# A minibinder against the DNA-binding protein YbaB

The target, YbaB from Actinopolymorpha: MSTDEYEKLLKAASSQLEAVQAATAKLGSIEGAGETADGRVRVRVISGAVRALEIDPRAMRMASEDLAAAVLEAIQLATDDANRKMAEIFEMVAPGAGASITGLGDPTKASESPDSIQASIDGIIESLQRGFREGL

The starting binder, 63 residues long: SDVRVTLEIKGNTITITLTVEDRLYDFVIKATFKIDKDGLTITFELKQIKTGKSSTKTIKIPN

A model of the two together, with the target as the first chain:
Amino acid sequence: MSTDEYEKLLKAASSQLEAVQAATAKLGSIEGAGETADGRVRVRVISGAVRALEIDPRAMRMASEDLAAAVLEAIQLATDDANRKMAEIFEMVAPGAGASITGLGDPTKASESPDSIQASIDGIIESLQRGFREGL
Amino acid sequence: SDVRVTLEIKGNTITITLTVEDRLYDFVIKATFKIDKDGLTITFELKQIKTGKSSTKTIKIPN
């Protein structure tokens, strides 16, 4: 391997490693937030898991069925918010990747069709390939 | 955390691997950079871990 080949390899790989490391920091800090009942029920989702649930004491006046529904809705809103943030990170990496990555994280799409998972994967790879070519 | 990056260097090849594993996402993206006398070849692969479904695309940049 010549000096020129070695330098070209290192430059290309180093540039991508820096981009991947920056994306990794953002990916690792994704939190989703959701609230219902006029802010009296608040949920935070980290790494896809509910990590905080706060219920204002005034929400305890709700019928139990209504409070349970408010909690479930707040969880869904927090999950949607986390997915939106994941999509934003991937869209910054390559145009179109954000829409495709959402398909991997949406459980309703996974239950609708196995082919939608493959389409999401194909879409992400196509966006990455196109983005790299345009950066040439 | 559920986000990891690894770097592997073997001769004329460098591989960068990003792994994301949590309750919503479970995938691996690999970028492989290979250099020879004809130019640079970059291969992108994405694989979903739980299903094994994957796709690969290659770009060749001549000298």

## The site

The binder lays five strands against a mostly helical, largely nonpolar surface, formed by the target's N-terminal helix, a middle region around Asn83 and Phe90, and its C-terminal stretch. A binder loop reaches toward target Ser47 and Gly48. All structures and binding effects described here are inferred by computation rather than observed.

Each candidate is made from the incumbent, the best design so far, and compared with it.

## The ends of the strands

Given Ile35Leu and Lys50Arg together, the model expects improved binding. At the end of the binder's third strand, Leu35 keeps the isoleucine's contacts with target Met1, Glu5 and Leu9, and exchanges Lys8 for Tyr6. Binder Leu40 gains target Leu9, while hydrogen bonds to target Glu5 and Lys8 disappear. Loop position 50 makes no steady contact with either side chain. Better nonpolar packing is a plausible cause, but neither substitution is tested alone. Both enter the incumbent.

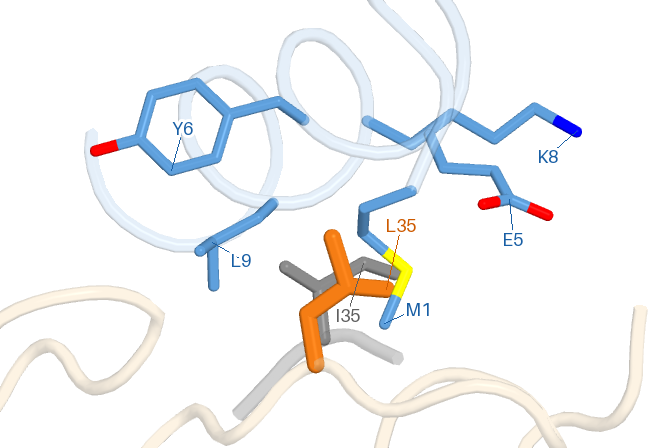
Ile35Leu beside target Met1, Glu5, Tyr6, Lys8 and Leu9, with the old side chain gray, the new one orange and target residues blue. Each close-up shows one of several predicted models, with close polar atoms joined by dashes; some don't hold up in repeat predictions, and the text doesn't count them.

On this prediction, Lys53Leu would make binding stronger. Lys53, in the binder's fifth strand, rests against target Ile117. Leucine holds that contact and adds Pro114. Both partners are nonpolar, so they probably suit a hydrocarbon better than a charged side chain. Leu53 is carried forward.

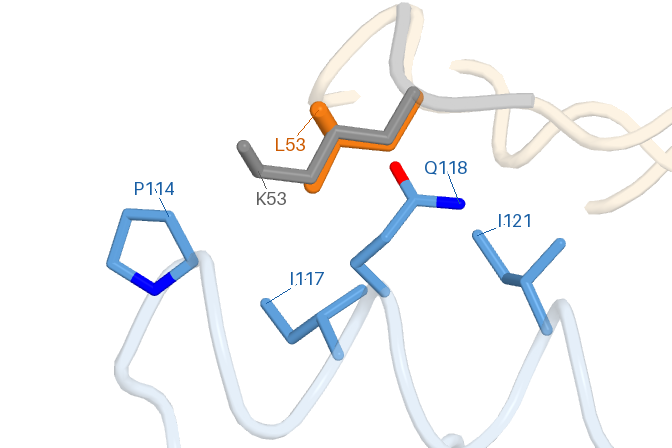
Lys53Leu with target Pro114, Ile117, Gln118 and Ile121.

## The sheet and the target's C-terminal stretch

If you make Val5Gly and Leu46Thr, predicted binding drops sharply. In the incumbent, first-strand Val5 lies against target Val20 and Thr24, and fourth-strand Leu46 against target Ile121, Ile124 and Ile125. The candidate cannot be placed reliably, so its contacts are unknown. Both substitutions remove nonpolar bulk, and glycine tends to destabilize strands, but their effects cannot be separated. Neither is kept.

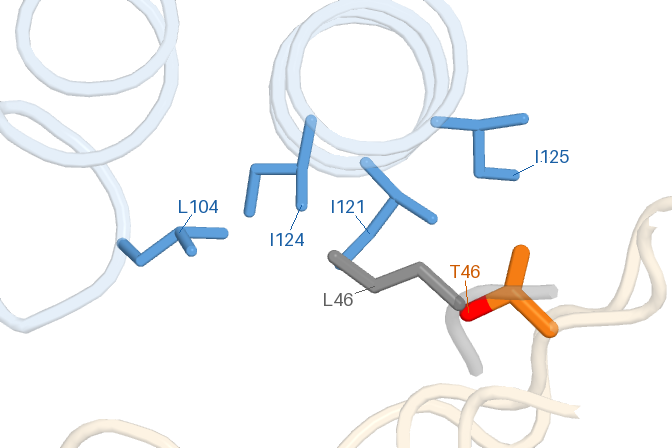
Leu46Thr with target Leu104, Ile121, Ile124 and Ile125.

Leu46Lys alone makes the binder bind far worse in the model. Again, no dependable arrangement emerges. Lysine would bring a charge into the target's isoleucine cluster, where shedding its water would be costly. The position seems to need a nonpolar side chain, and Leu46 stays.

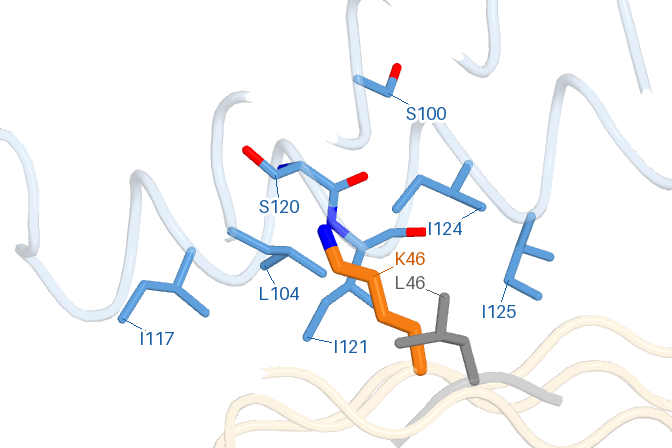
Leu46Lys laid onto the earlier design's pose, near target Leu104, Ile117, Ile121, Ile124 and Ile125.

For Ile42Leu, the predicted effect on binding is about nil. Either isomer at this fourth-strand position touches target Phe132. Nearby, binder Ile61 shifts from target Leu136 to Phe132, binder Pro62 picks up Leu136, and a backbone hydrogen bond to target Gln129 goes. These changes may roughly cancel. The incumbent keeps Ile42.

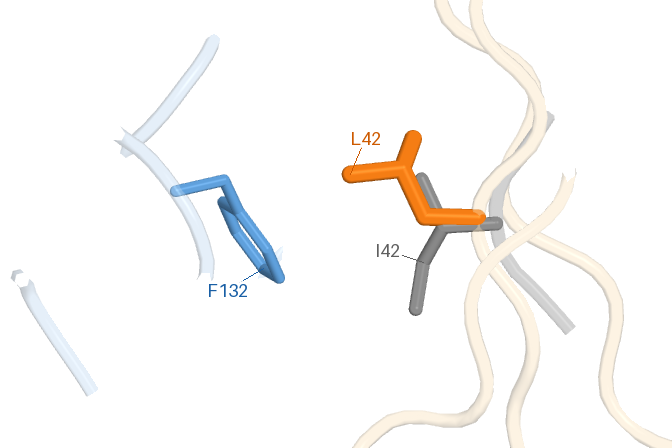
Ile42Leu next to target Phe132.

Given Ile61Thr, the model expects diminished binding. Ile61, in the binder's last strand, sits against target Leu136, which threonine only grazes. Threonine is similarly branched but smaller and more polar, so the likely cost is lost hydrophobic contact. A new contact between binder Ser1 and target Ser47 evidently does not compensate, and Ile61 remains.

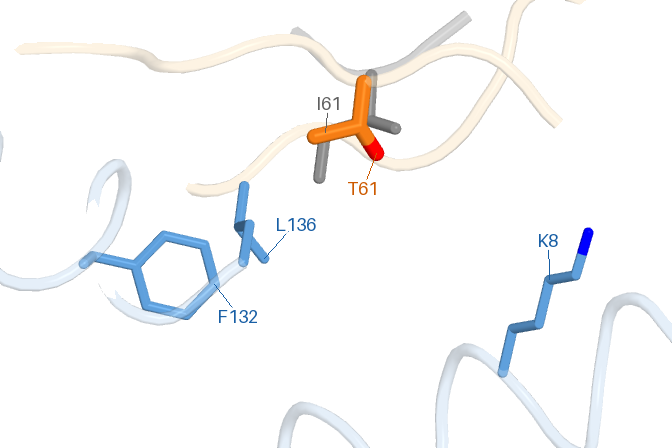
Ile61Thr with target Lys8, Phe132 and Leu136.

## The loop between the second and third strands

On this prediction, Tyr25Asn would make binding much weaker. Binder Tyr25 hydrogen-bonds to target Asn83 and nestles against Met86, Ile101, Leu104 and Gly105. With asparagine, the model finds no convincing complex. Asparagine can form hydrogen bonds, but it probably lacks the reach and broad ring needed here. The tyrosine stays.

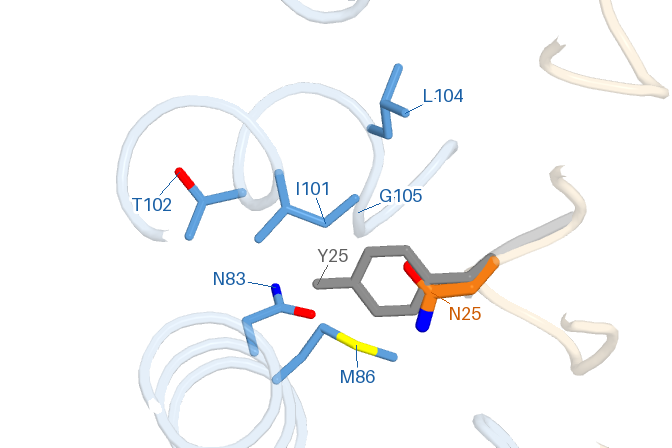
Tyr25Asn laid onto the earlier design's pose, among target Asn83, Met86, Ile101, Thr102, Leu104 and Gly105.

If you make Ile16Leu and Tyr25Met, computed binding falls steeply. In the binder's second strand, Leu16 retains target Leu17 and Val20 but loses Gln16. Met25 still touches target Met86, Ile101 and Gly105, but loses Leu104 and the hydrogen bond to Asn83. Binder Phe44 also leaves target Leu128. Methionine may be only a partial replacement for tyrosine, although the paired substitution prevents assigning blame. Both are dropped.

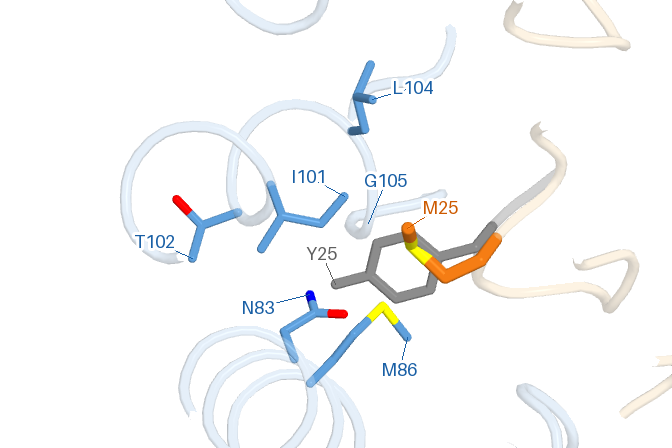
Tyr25Met with target Asn83, Met86, Ile101, Thr102, Leu104 and Gly105.

Asp22Lys makes the loop's owner bind worse in the model. Binder Asp22 simply rests against target Ser47. Lysine hydrogen-bonds to that serine and to the backbone of target Leu27, and touches Met86. Binder Arg50 also gains a hydrogen bond to the backbone of target Leu104. The contacts do not explain the decline, a reminder that added hydrogen bonds need not help. Asp22 is retained.

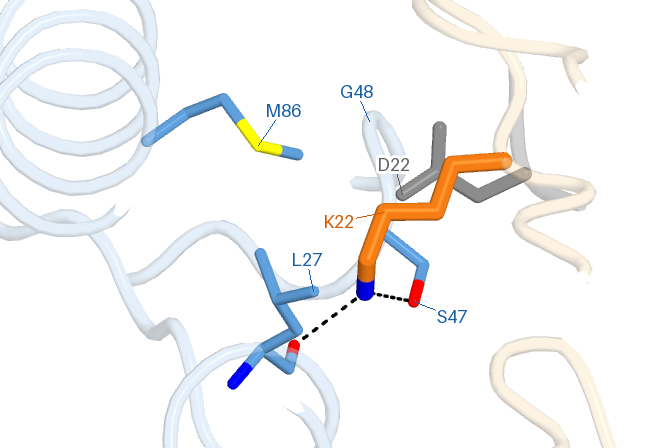
Asp22Lys with target Leu27, Ser47, Gly48 and Met86.

## The target's first helix and the binder's N-terminus

For Phe33Val, the predicted effect is strongly unfavorable. In the binder's third strand, Phe33 bridges target Ala12, Ala13 and Gln16 to Phe132, far away in sequence. Valine reaches only target Leu9, and binder Ile59 loses Phe132 too. Small alanines leave room for a ring, and valine is probably too short to fill it. Phe33 stays.

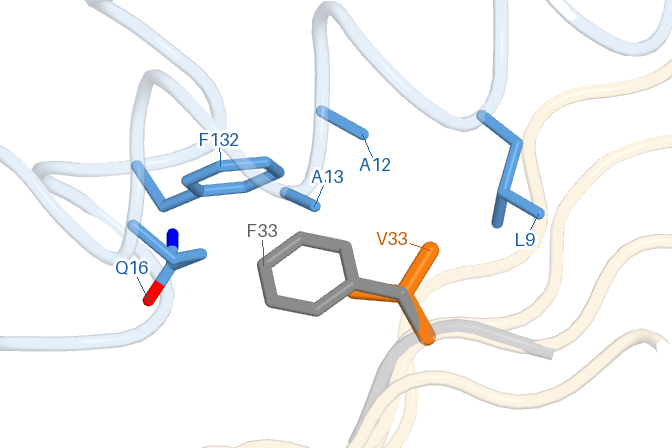
Phe33Val with target Leu9, Ala12, Ala13, Gln16 and Phe132.

Given Leu7Arg, the model expects reduced binding. First-strand Leu7 only brushes target Leu17, and arginine finds no steady partner. The whole binder shifts, however: its Val5 loses target Val20 and Thr24, and its Val3 trades target Leu27 for Gln21. Despite some new contacts from the second strand, the arginine seems to cost more by unsettling its neighbors. The candidate is set aside.

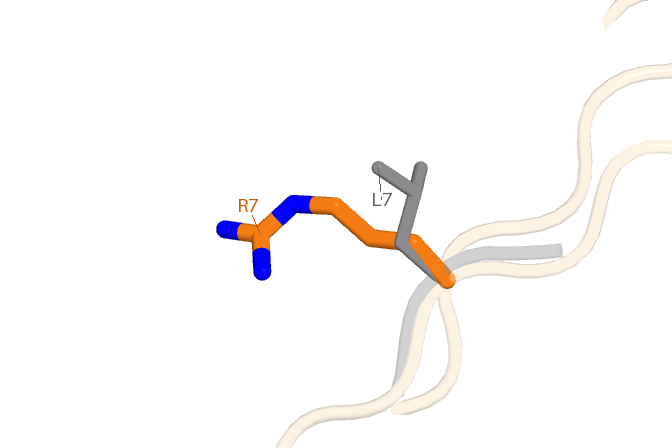
Leu7Arg, with the old binder laid onto the new pose and no target residue near enough to draw.

On this prediction, Ser1Gln would make little difference to binding. Neither side chain at the binder's N-terminus holds a steady target contact, so exchanging one polar residue for another presumably changes little. Ser1 remains.

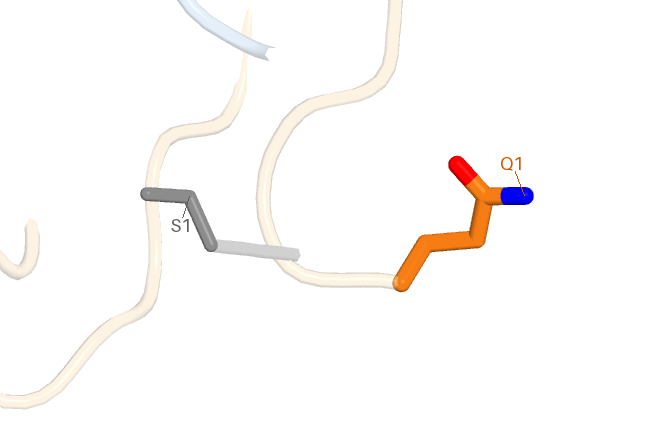
Ser1Gln, with the old binder laid onto the new pose and no target residue within drawing range.

## The loop, the last strand and the middle of the sheet

If you make Leu24Asp, expected binding goes down sharply. Binder Leu24 tucks against target Gly48 and Thr79, while the aspartate candidate has no trustworthy placement. A short, charged side chain would probably lose that packing and be poorly hydrated there. The incumbent keeps Leu24.

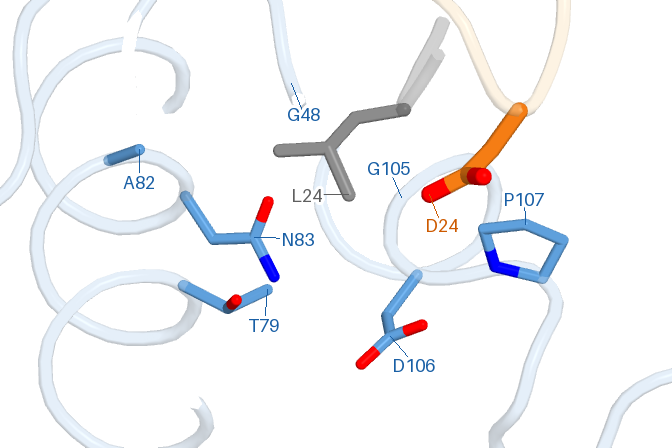
Leu24Asp laid onto the earlier design's pose, near target Gly48, Thr79, Ala82, Asn83, Gly105, Asp106 and Pro107.

Ile61Leu leaves the binder's modelled affinity about the same. Leucine preserves the contact with target Leu136. Elsewhere, binder Ser1 gains target Ser47 and binder Leu40 loses target Leu9. Read alongside Ile61Thr, this suggests that nonpolar bulk matters more here than branching. The substitution is not adopted.

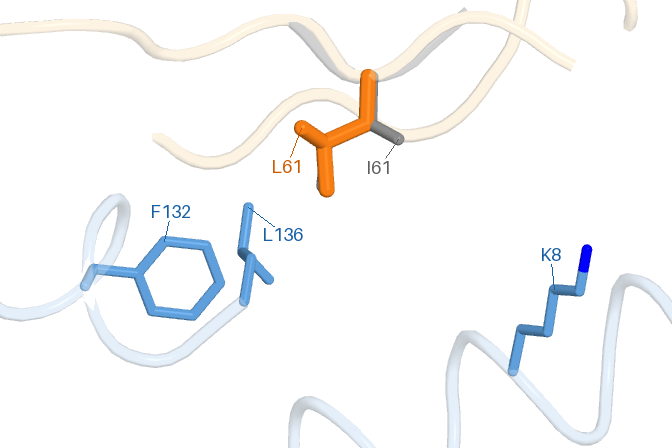
Ile61Leu with target Lys8, Phe132 and Leu136.

For Tyr25Ser, the predicted effect is a large loss of binding. No reliable complex appears. Serine keeps a hydroxyl but lacks the ring that meets target Met86, Ile101 and Leu104 and carries that hydroxyl toward Asn83. With the asparagine and methionine candidates, this suggests the site wants both packing and a well-placed polar tip. Tyr25 stays.

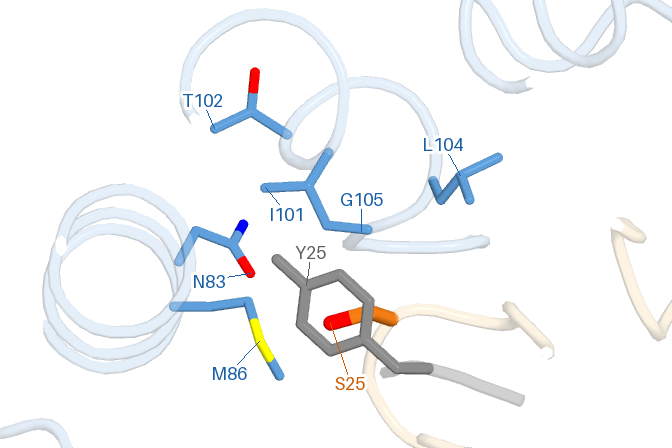
Tyr25Ser laid onto the earlier design's pose, among target Asn83, Met86, Ile101, Thr102, Leu104 and Gly105.

Given Ala31Phe, the model expects improved binding. Ala31, in the binder's third strand, has no steady target contact. Phenylalanine reaches target Gln16, Val93 and Leu128, apparently filling a space where distant parts of the target chain meet. Binder Leu18 gains target Val20 and binder Tyr25 gains target Thr102, while binder Ile29 loses target Phe90. Phe31 joins the incumbent.

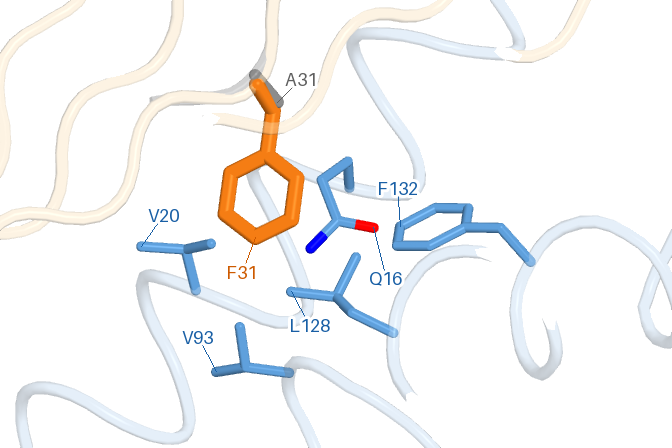
Ala31Phe with target Gln16, Val20, Val93, Leu128 and Phe132.

## The whole interface

The best design carries Ala31Phe, Ile35Leu, Lys50Arg and Lys53Leu. It is predicted to bind far better than the starting binder, with a confidently modelled interface.

Its sequence: SDVRVTLEIKGNTITITLTVEDRLYDFVIKFTFKLDKDGLTITFELKQIRTGLSSTKTIKIPN

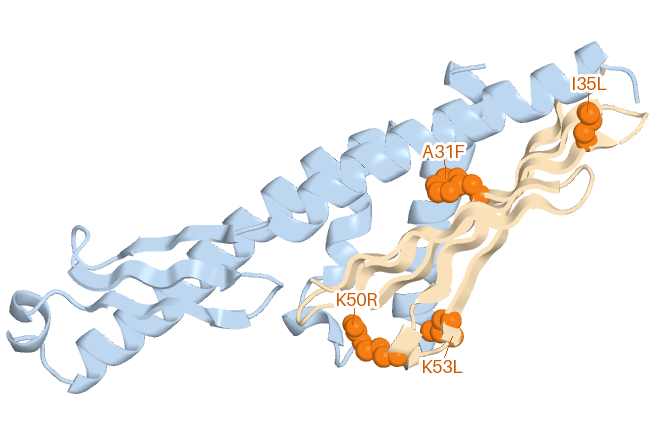
The final complex, with the target pale blue, the binder pale orange and side chains that differ from the start shown as orange spheres.

## What this target wants

The predictions favor a broad nonpolar face with large side chains at particular spots. In the binder's loop, they favor Tyr25, for packing and its hydrogen bond to target Asn83, and Leu24 against target Gly48 and Thr79. In the sheet, they favor rings at 31 and 33, facing the target's first helix, and leucine at 46 against the target's isoleucine cluster.

Toward the edges, they favor Leu53 beside target Pro114 and Ile117, and accept either isoleucine or leucine at binder positions 42 and 61. Leu35 and Arg50 are supported only as a pair, while position 1 tolerates glutamine.

The predictions argue against shrinking binder Tyr25 or Phe33, putting charge at 7, 24 or 46, and using threonine at 61 or lysine at 22. Here, the modelled gains accompany better nonpolar contact, and extra hydrogen bonds alone are no assurance of one.